Biochemist: Which surface of the target, the Bacteroidales transcriptional regulator MraZ, does this 93-residue minibinder cover?

The target sequence is: MASFIGDYTCKADSKCRVVVPASFRRVMVASQQTFFVLRKNVFGKCIDMYPLQEWENMIAGVRARLNLFDPKHAAFFREFCRGTQEVEMDTNGRILLPRKMLDEIGIDKEMVLAAQDSMIQVWDARVYEEVAISGEELGMMAEEIFKN

The starting binder is: SIEAYADDPDPAVRLYVRVYRRFKAAAARTRDPEEREVLRQILRLMELFFRYQRRSGRSRRARSRRYRSFLNAIQRLLMRQGLYSLLIVMLSN

Structural biologist: It covers the target loop carrying F43, strand residues including Y50, Q116 and Q121, and helical patches around V62, F76 and M141. Every structure and binding effect here is a computed prediction, not a measurement. Each mutant is built on and compared with the best design so far, the parent.

Biochemist: Binder L71, in helix 3, rests against target F43. How would L71→F change engagement with the target?

Structural biologist: It is predicted to weaken engagement sharply, so the parent stays. No reliable bound arrangement emerges. Perhaps the space beside target F43 accommodates leucine but not a larger, rigid ring.

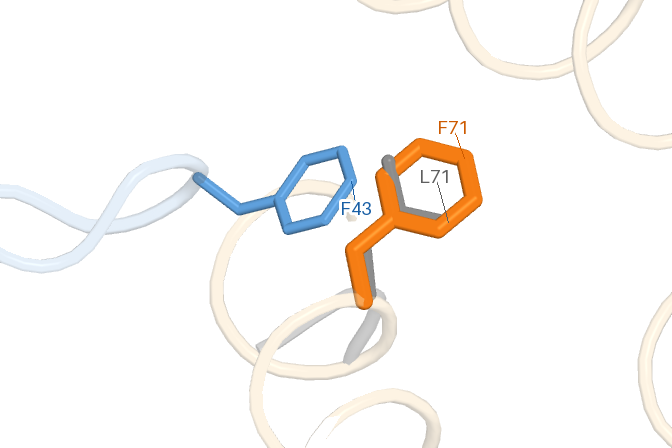
L71→F is shown near target F43, with the old side chain gray, the new one orange and target residues blue. Only one of the repeated predictions is pictured each time, with dashes for its possible hydrogen bonds; a bond that most other predictions lack is treated as absent in the text.

Biochemist: In the same helix, R80 forms a salt bridge with target D117. Does R80→S reduce binding?

Structural biologist: No, predicted binding roughly holds, and the parent is kept. Serine finds no lasting partner, which suggests that this salt bridge contributes little overall.

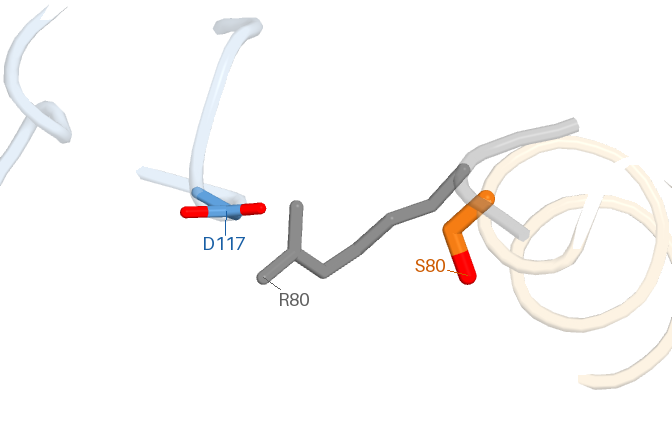
R80→S is shown with target D117.

Biochemist: Binder L15, in helix 1, and L71 both touch target F43, while I88 in helix 4 meets target R65, L66 and F76. Does L15→I/L71→M/I88→E weaken or strengthen binding?

Structural biologist: It greatly weakens modelled binding and is dropped. The binder cannot be placed with confidence. Glutamate may be costly in a largely nonpolar patch, but this mutant cannot assign blame to any one replacement.

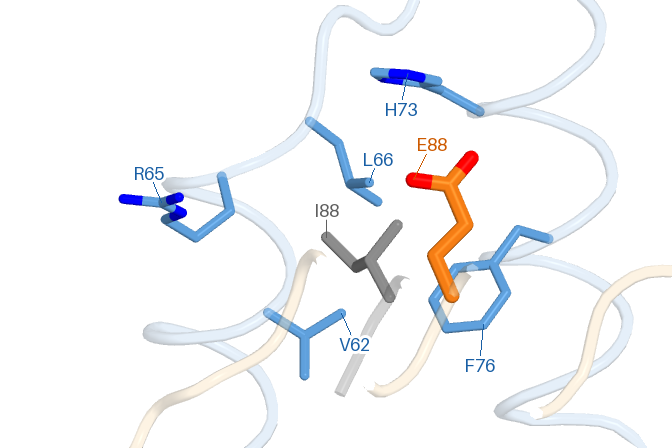
I88→E is shown with target V62, R65, L66, H73 and F76.

Biochemist: V19 in binder helix 1 also touches target F43. In which direction does V19→W push binding?

Structural biologist: Downward, by prediction, so valine stays. The complex becomes too uncertain to read contacts from, though tryptophan's bulk plausibly crowds the side chains surrounding that target ring.

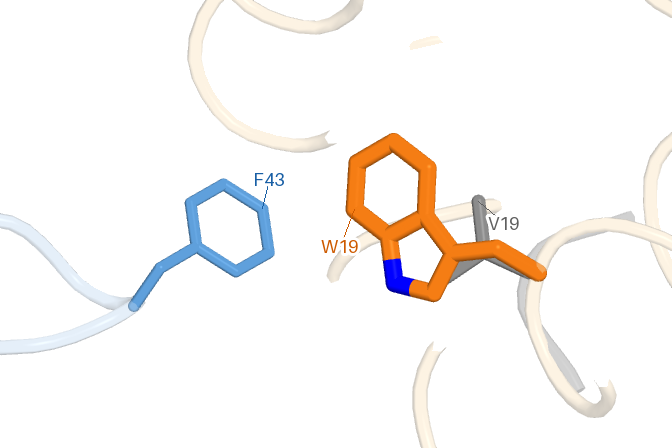
V19→W is shown with target F43.

Biochemist: R76 in binder helix 3 hydrogen-bonds to target Q116 and Q121 and lies against M119. How would R76→K change engagement?

Structural biologist: Expected engagement is about unchanged, and the parent remains. Lysine still touches target M119 and trades the hydrogen bonds for a salt bridge with target D48, while binder R58 pairs with target E137. The gains and losses may cancel.

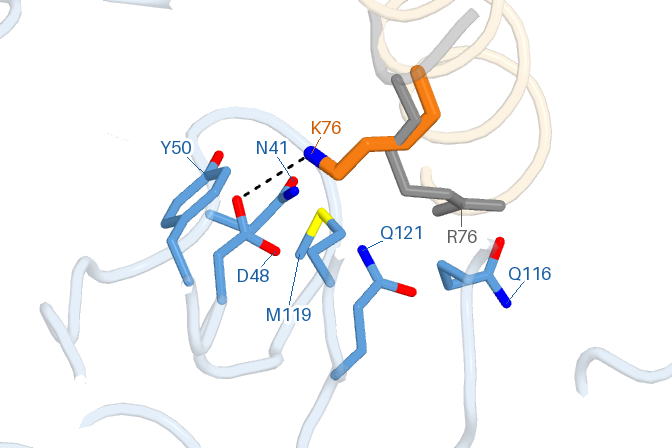
R76→K is shown with target D48, Q116, M119 and Q121.

Biochemist: R68, on that same helix, leans on target F43. Does R68→Y reduce binding?

Structural biologist: No, computed binding holds about level, so arginine is retained. Tyrosine also contacts the ring, suggesting that either side chain supplies adequate surface. Binder R66 gains contact with target V131 but loses a hydrogen bond to the target's E130 backbone.

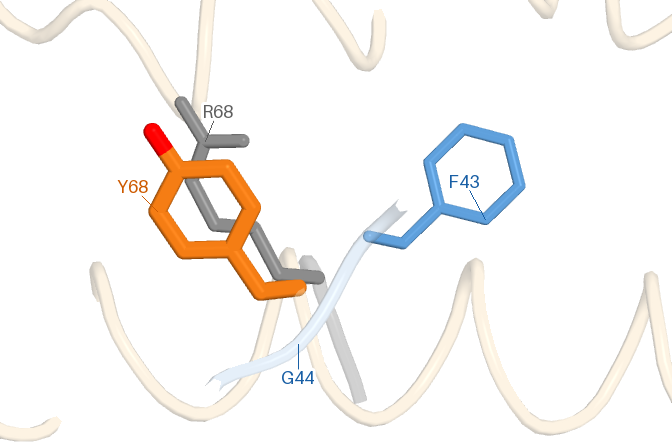
R68→Y is shown with target F43 and G44.

Biochemist: Binder N72, also in helix 3, hydrogen-bonds to target N41 and Q121. Does N72→S weaken or strengthen binding?

Structural biologist: It strengthens predicted binding, and this mutant becomes the parent. Serine gives up those bonds and only grazes target N41, F43, G44, Q121 and W123, so the contacts don't explain the gain. A smaller residue may simply fit more easily.

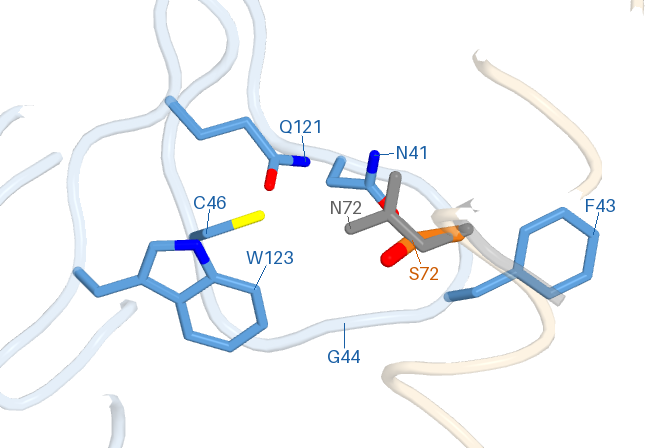
N72→S is shown with target N41, F43, G44, Q121 and W123.

Biochemist: Binder L15 and R68 touch target F43, and L91 in helix 4 sits against target V42, F43, F76 and F80. Which way does L15→Y/R68→Q/L91→V push binding?

Structural biologist: Steeply downward in the prediction, so the parent stands. There is no dependable complex to inspect. All three replacements alter the surroundings of target F43 and may spoil the fit there, but their effects cannot be separated.

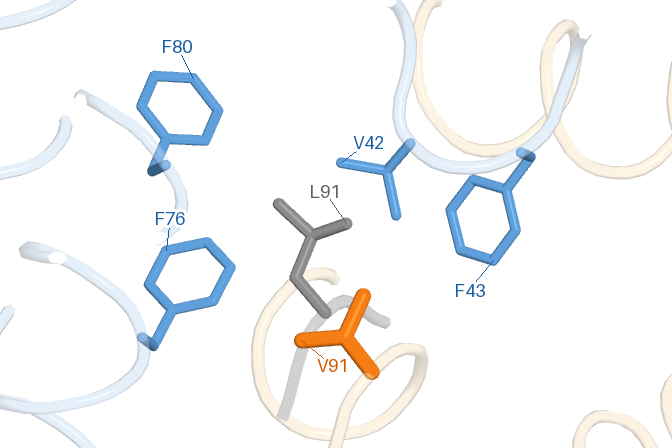
L91→V is shown with target V42, F43, F76 and F80.

Biochemist: M79 in binder helix 3 contacts target Y50 and M58. How would M79→R change engagement?

Structural biologist: It strengthens modelled engagement and is carried forward. Arginine keeps those contacts, adding a salt bridge to target E54 and a hydrogen bond to target S118. Its long stem probably stands in for methionine while its charged tip reaches polar partners. Binder S72 also gains hydrogen bonds to target N41 and Q121, and binder Q75 to target N41.

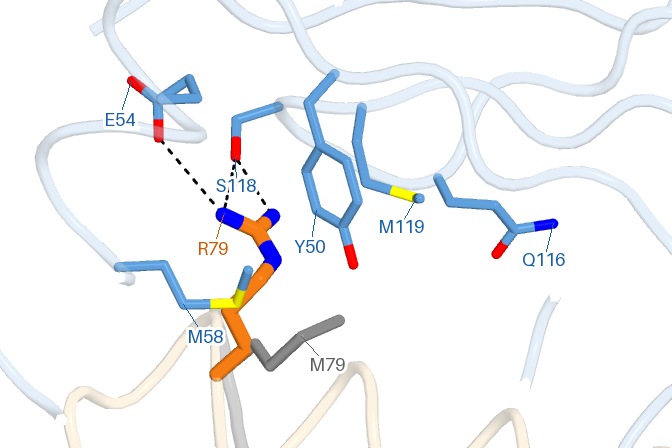
M79→R is shown with target Y50, E54, M58 and S118.

Biochemist: R58, in a binder loop, has a salt bridge to target E137. Does R58→H reduce binding?

Structural biologist: No, binding is expected to stay much the same, and the parent is unchanged. Histidine only brushes that glutamate, and binder S85 loses a hydrogen bond to target R65. Neither interaction appears essential.

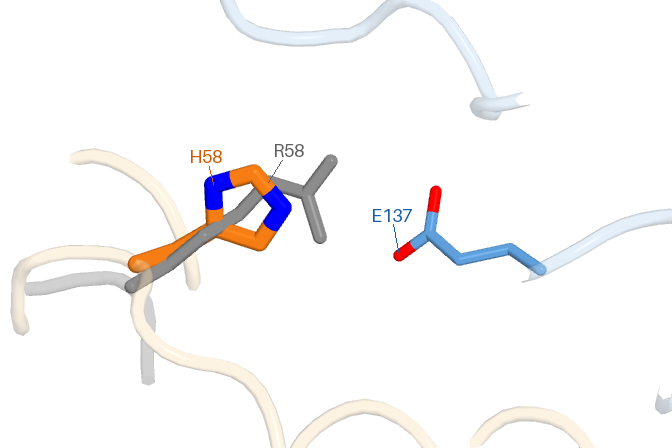
R58→H is shown with target E137.

Biochemist: Y84 in binder helix 4 lies across target M58, G61 and V62. Does Y84→F weaken or strengthen binding?

Structural biologist: Neither; predicted binding is roughly steady, and tyrosine stays. Phenylalanine covers the same residues, so the ring probably matters more than the hydroxyl.

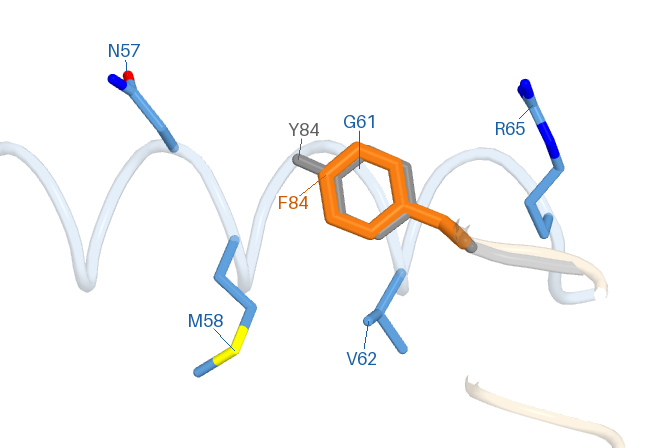
Y84→F is shown with target M58, G61 and V62.

Biochemist: Binder R76 still bonds to target Q116 and Q121 and touches M119. In which direction does R76→N push binding?

Structural biologist: Upward, as computed, making this the new parent. Asparagine touches those residues only lightly. Binder R79 gains a hydrogen bond to the target's Q116 backbone and binder R66 meets target V131, although binder S72 and S85 lose hydrogen bonds. Since the long lysine makes little difference here, a shorter side chain may help by leaving room for binder R79.

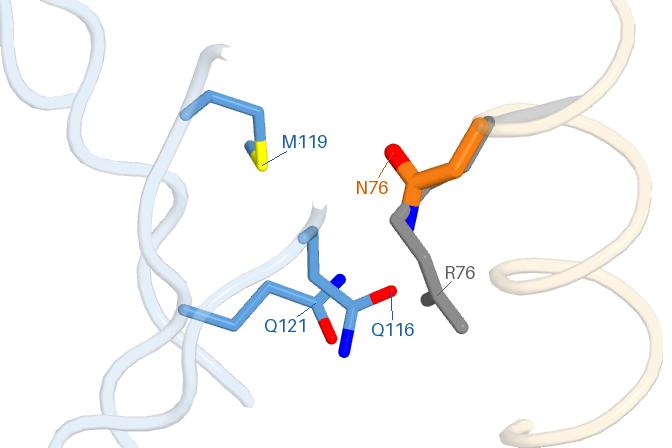
R76→N is shown with target Q116, M119 and Q121.

Biochemist: In binder helix 2, Y52 touches target M140 and Q53 hydrogen-bonds to target E137. Binder I88 now contacts target V62, R65, L66 and F76. How would Y52→R/Q53→Y/I88→M change engagement?

Structural biologist: It weakens predicted engagement and is set aside. The arginine forms a salt bridge with target E137, the new tyrosine hardly reaches that residue, and methionine keeps isoleucine's neighbours. Other contacts shift both ways: target I145 gains partners, while binder R66 loses its hold on target V131 and A132. No single cause stands out.

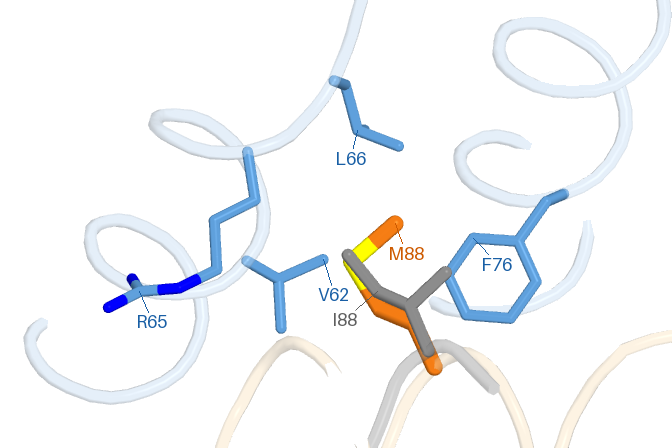
I88→M is shown with target V62, R65, L66 and F76.

Biochemist: Take binder I88 alone, in that same patch. Does I88→L reduce binding?

Structural biologist: Yes, it reduces modelled binding, so isoleucine remains. Leucine still meets target R65, L66 and F76, but both it and binder Y84 lose target V62. The two isomers are similarly hydrophobic, so the position of the branch probably determines the fit.

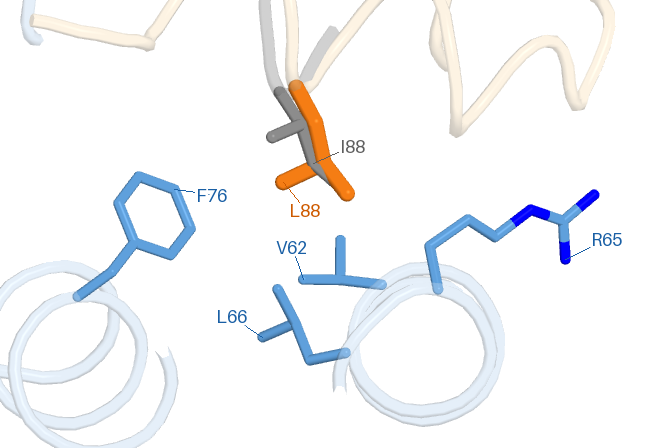
I88→L is shown with target V62, R65, L66 and F76.

Biochemist: Binder R79 now lies against target Y50, M58 and M119, with polar links to target E54, Q116 and S118. Does the reversal R79→M weaken or strengthen binding?

Structural biologist: It is predicted to weaken it, and arginine stays. Methionine keeps only target Y50 and M58, and binder Q75 loses its bond to target N41. This supports the idea that arginine's polar tip provides the advantage.

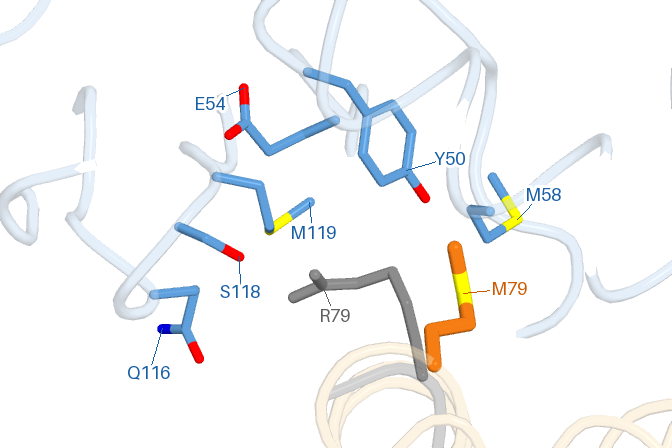
R79→M is shown with target Y50, E54, M58, Q116, S118 and M119.

Biochemist: In binder helix 2, F49 touches target I133 and M141, while R55 has no consistent partner. The binder's R65, in helix 3, touches target V127 and pairs with target E130, but sits near the positive target K45. Which way does F49→W/R55→K/R65→L push binding?

Structural biologist: Upward in the prediction, and all three replacements enter the parent. Tryptophan adds contact with target E137, lysine remains unengaged, and leucine rests on target K45 and V127. Binder L45 reaches target I145, and binder R68 bonds to the target's F43 backbone. A broader ring or reduced repulsion could help, although binder R61 now approaches target K45, and no replacement can be credited alone.

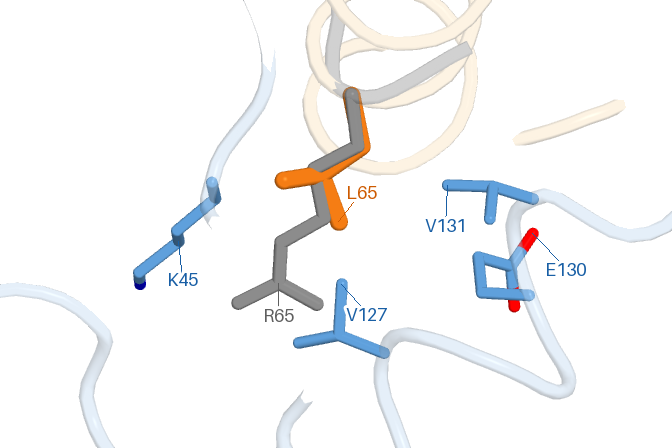
Binder R65→L is shown with target K45, V127, E130 and V131.

Biochemist: In binder helix 3, A62 touches target E130 and L71 touches target F43. Binder Y84 covers target M58, G61, V62 and R65. How would A62→Y/L71→F/Y84→R change engagement?

Structural biologist: It severely weakens computed engagement, and the parent is kept. The binder's placement is too uncertain to assign contacts. L71→F is very damaging alone in the starting design and may suffice here, but the other replacements could contribute.

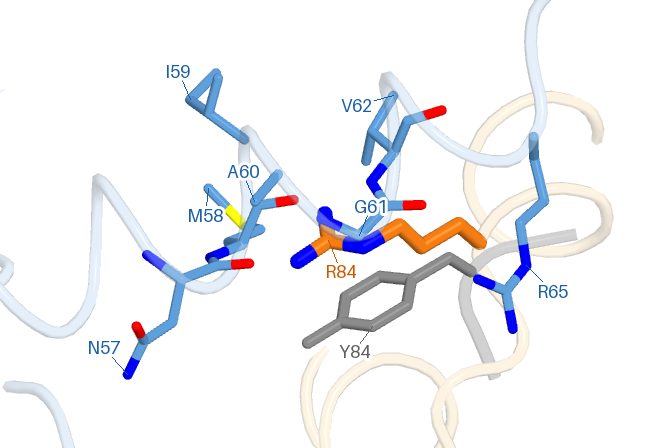
Y84→R is shown with target M58, G61, V62 and R65, with the mutant laid onto the parent's pose.

Biochemist: Which design ranks best overall?

Structural biologist: The one carrying F49→W/R55→K/R65→L/N72→S/R76→N/M79→R. Its predicted binding is far better than the starting design's, and its interface is modelled with confidence.

Its sequence is: SIEAYADDPDPAVRLYVRVYRRFKAAAARTRDPEEREVLRQILRLMELWFRYQRKSGRSRRARSLRYRSFLSAIQNLLRRQGLYSLLIVMLSN

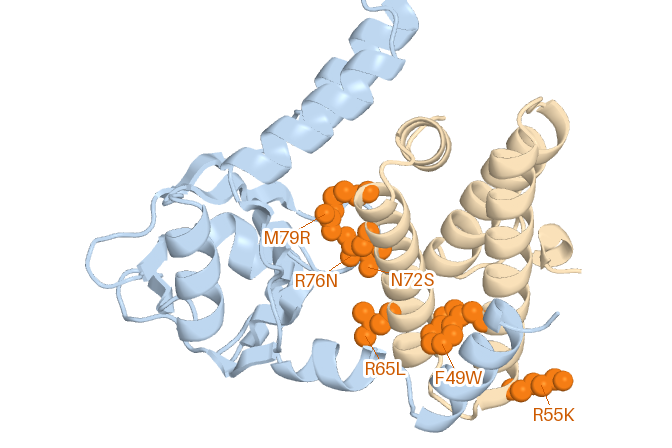
The final complex is shown with the target pale blue, the binder pale orange and side chains that differ from the start as orange spheres.

Biochemist: What does this target want from a binder?

Structural biologist: The predictions favor a close, largely aliphatic fit around target F43, supplied by binder L15, V19, L71, M90 and L91. At binder position 79 they favor arginine, which combines nonpolar contact with bonds to target E54, Q116 and S118, alongside small polar residues, serine at 72 and asparagine at 76. Against the patch around target V62, they prefer isoleucine at binder 88 and accept either tyrosine or phenylalanine at 84. Binder W49 and L65 suit the region around target M141 and V127, though they are supported only as a set with K55.

The binder's arginines at 58, 68 and 80 appear more negotiable. What the predictions advise against is aromatic bulk at binder 19 or 71, methionine at 79, and even the seemingly conservative leucine at 88.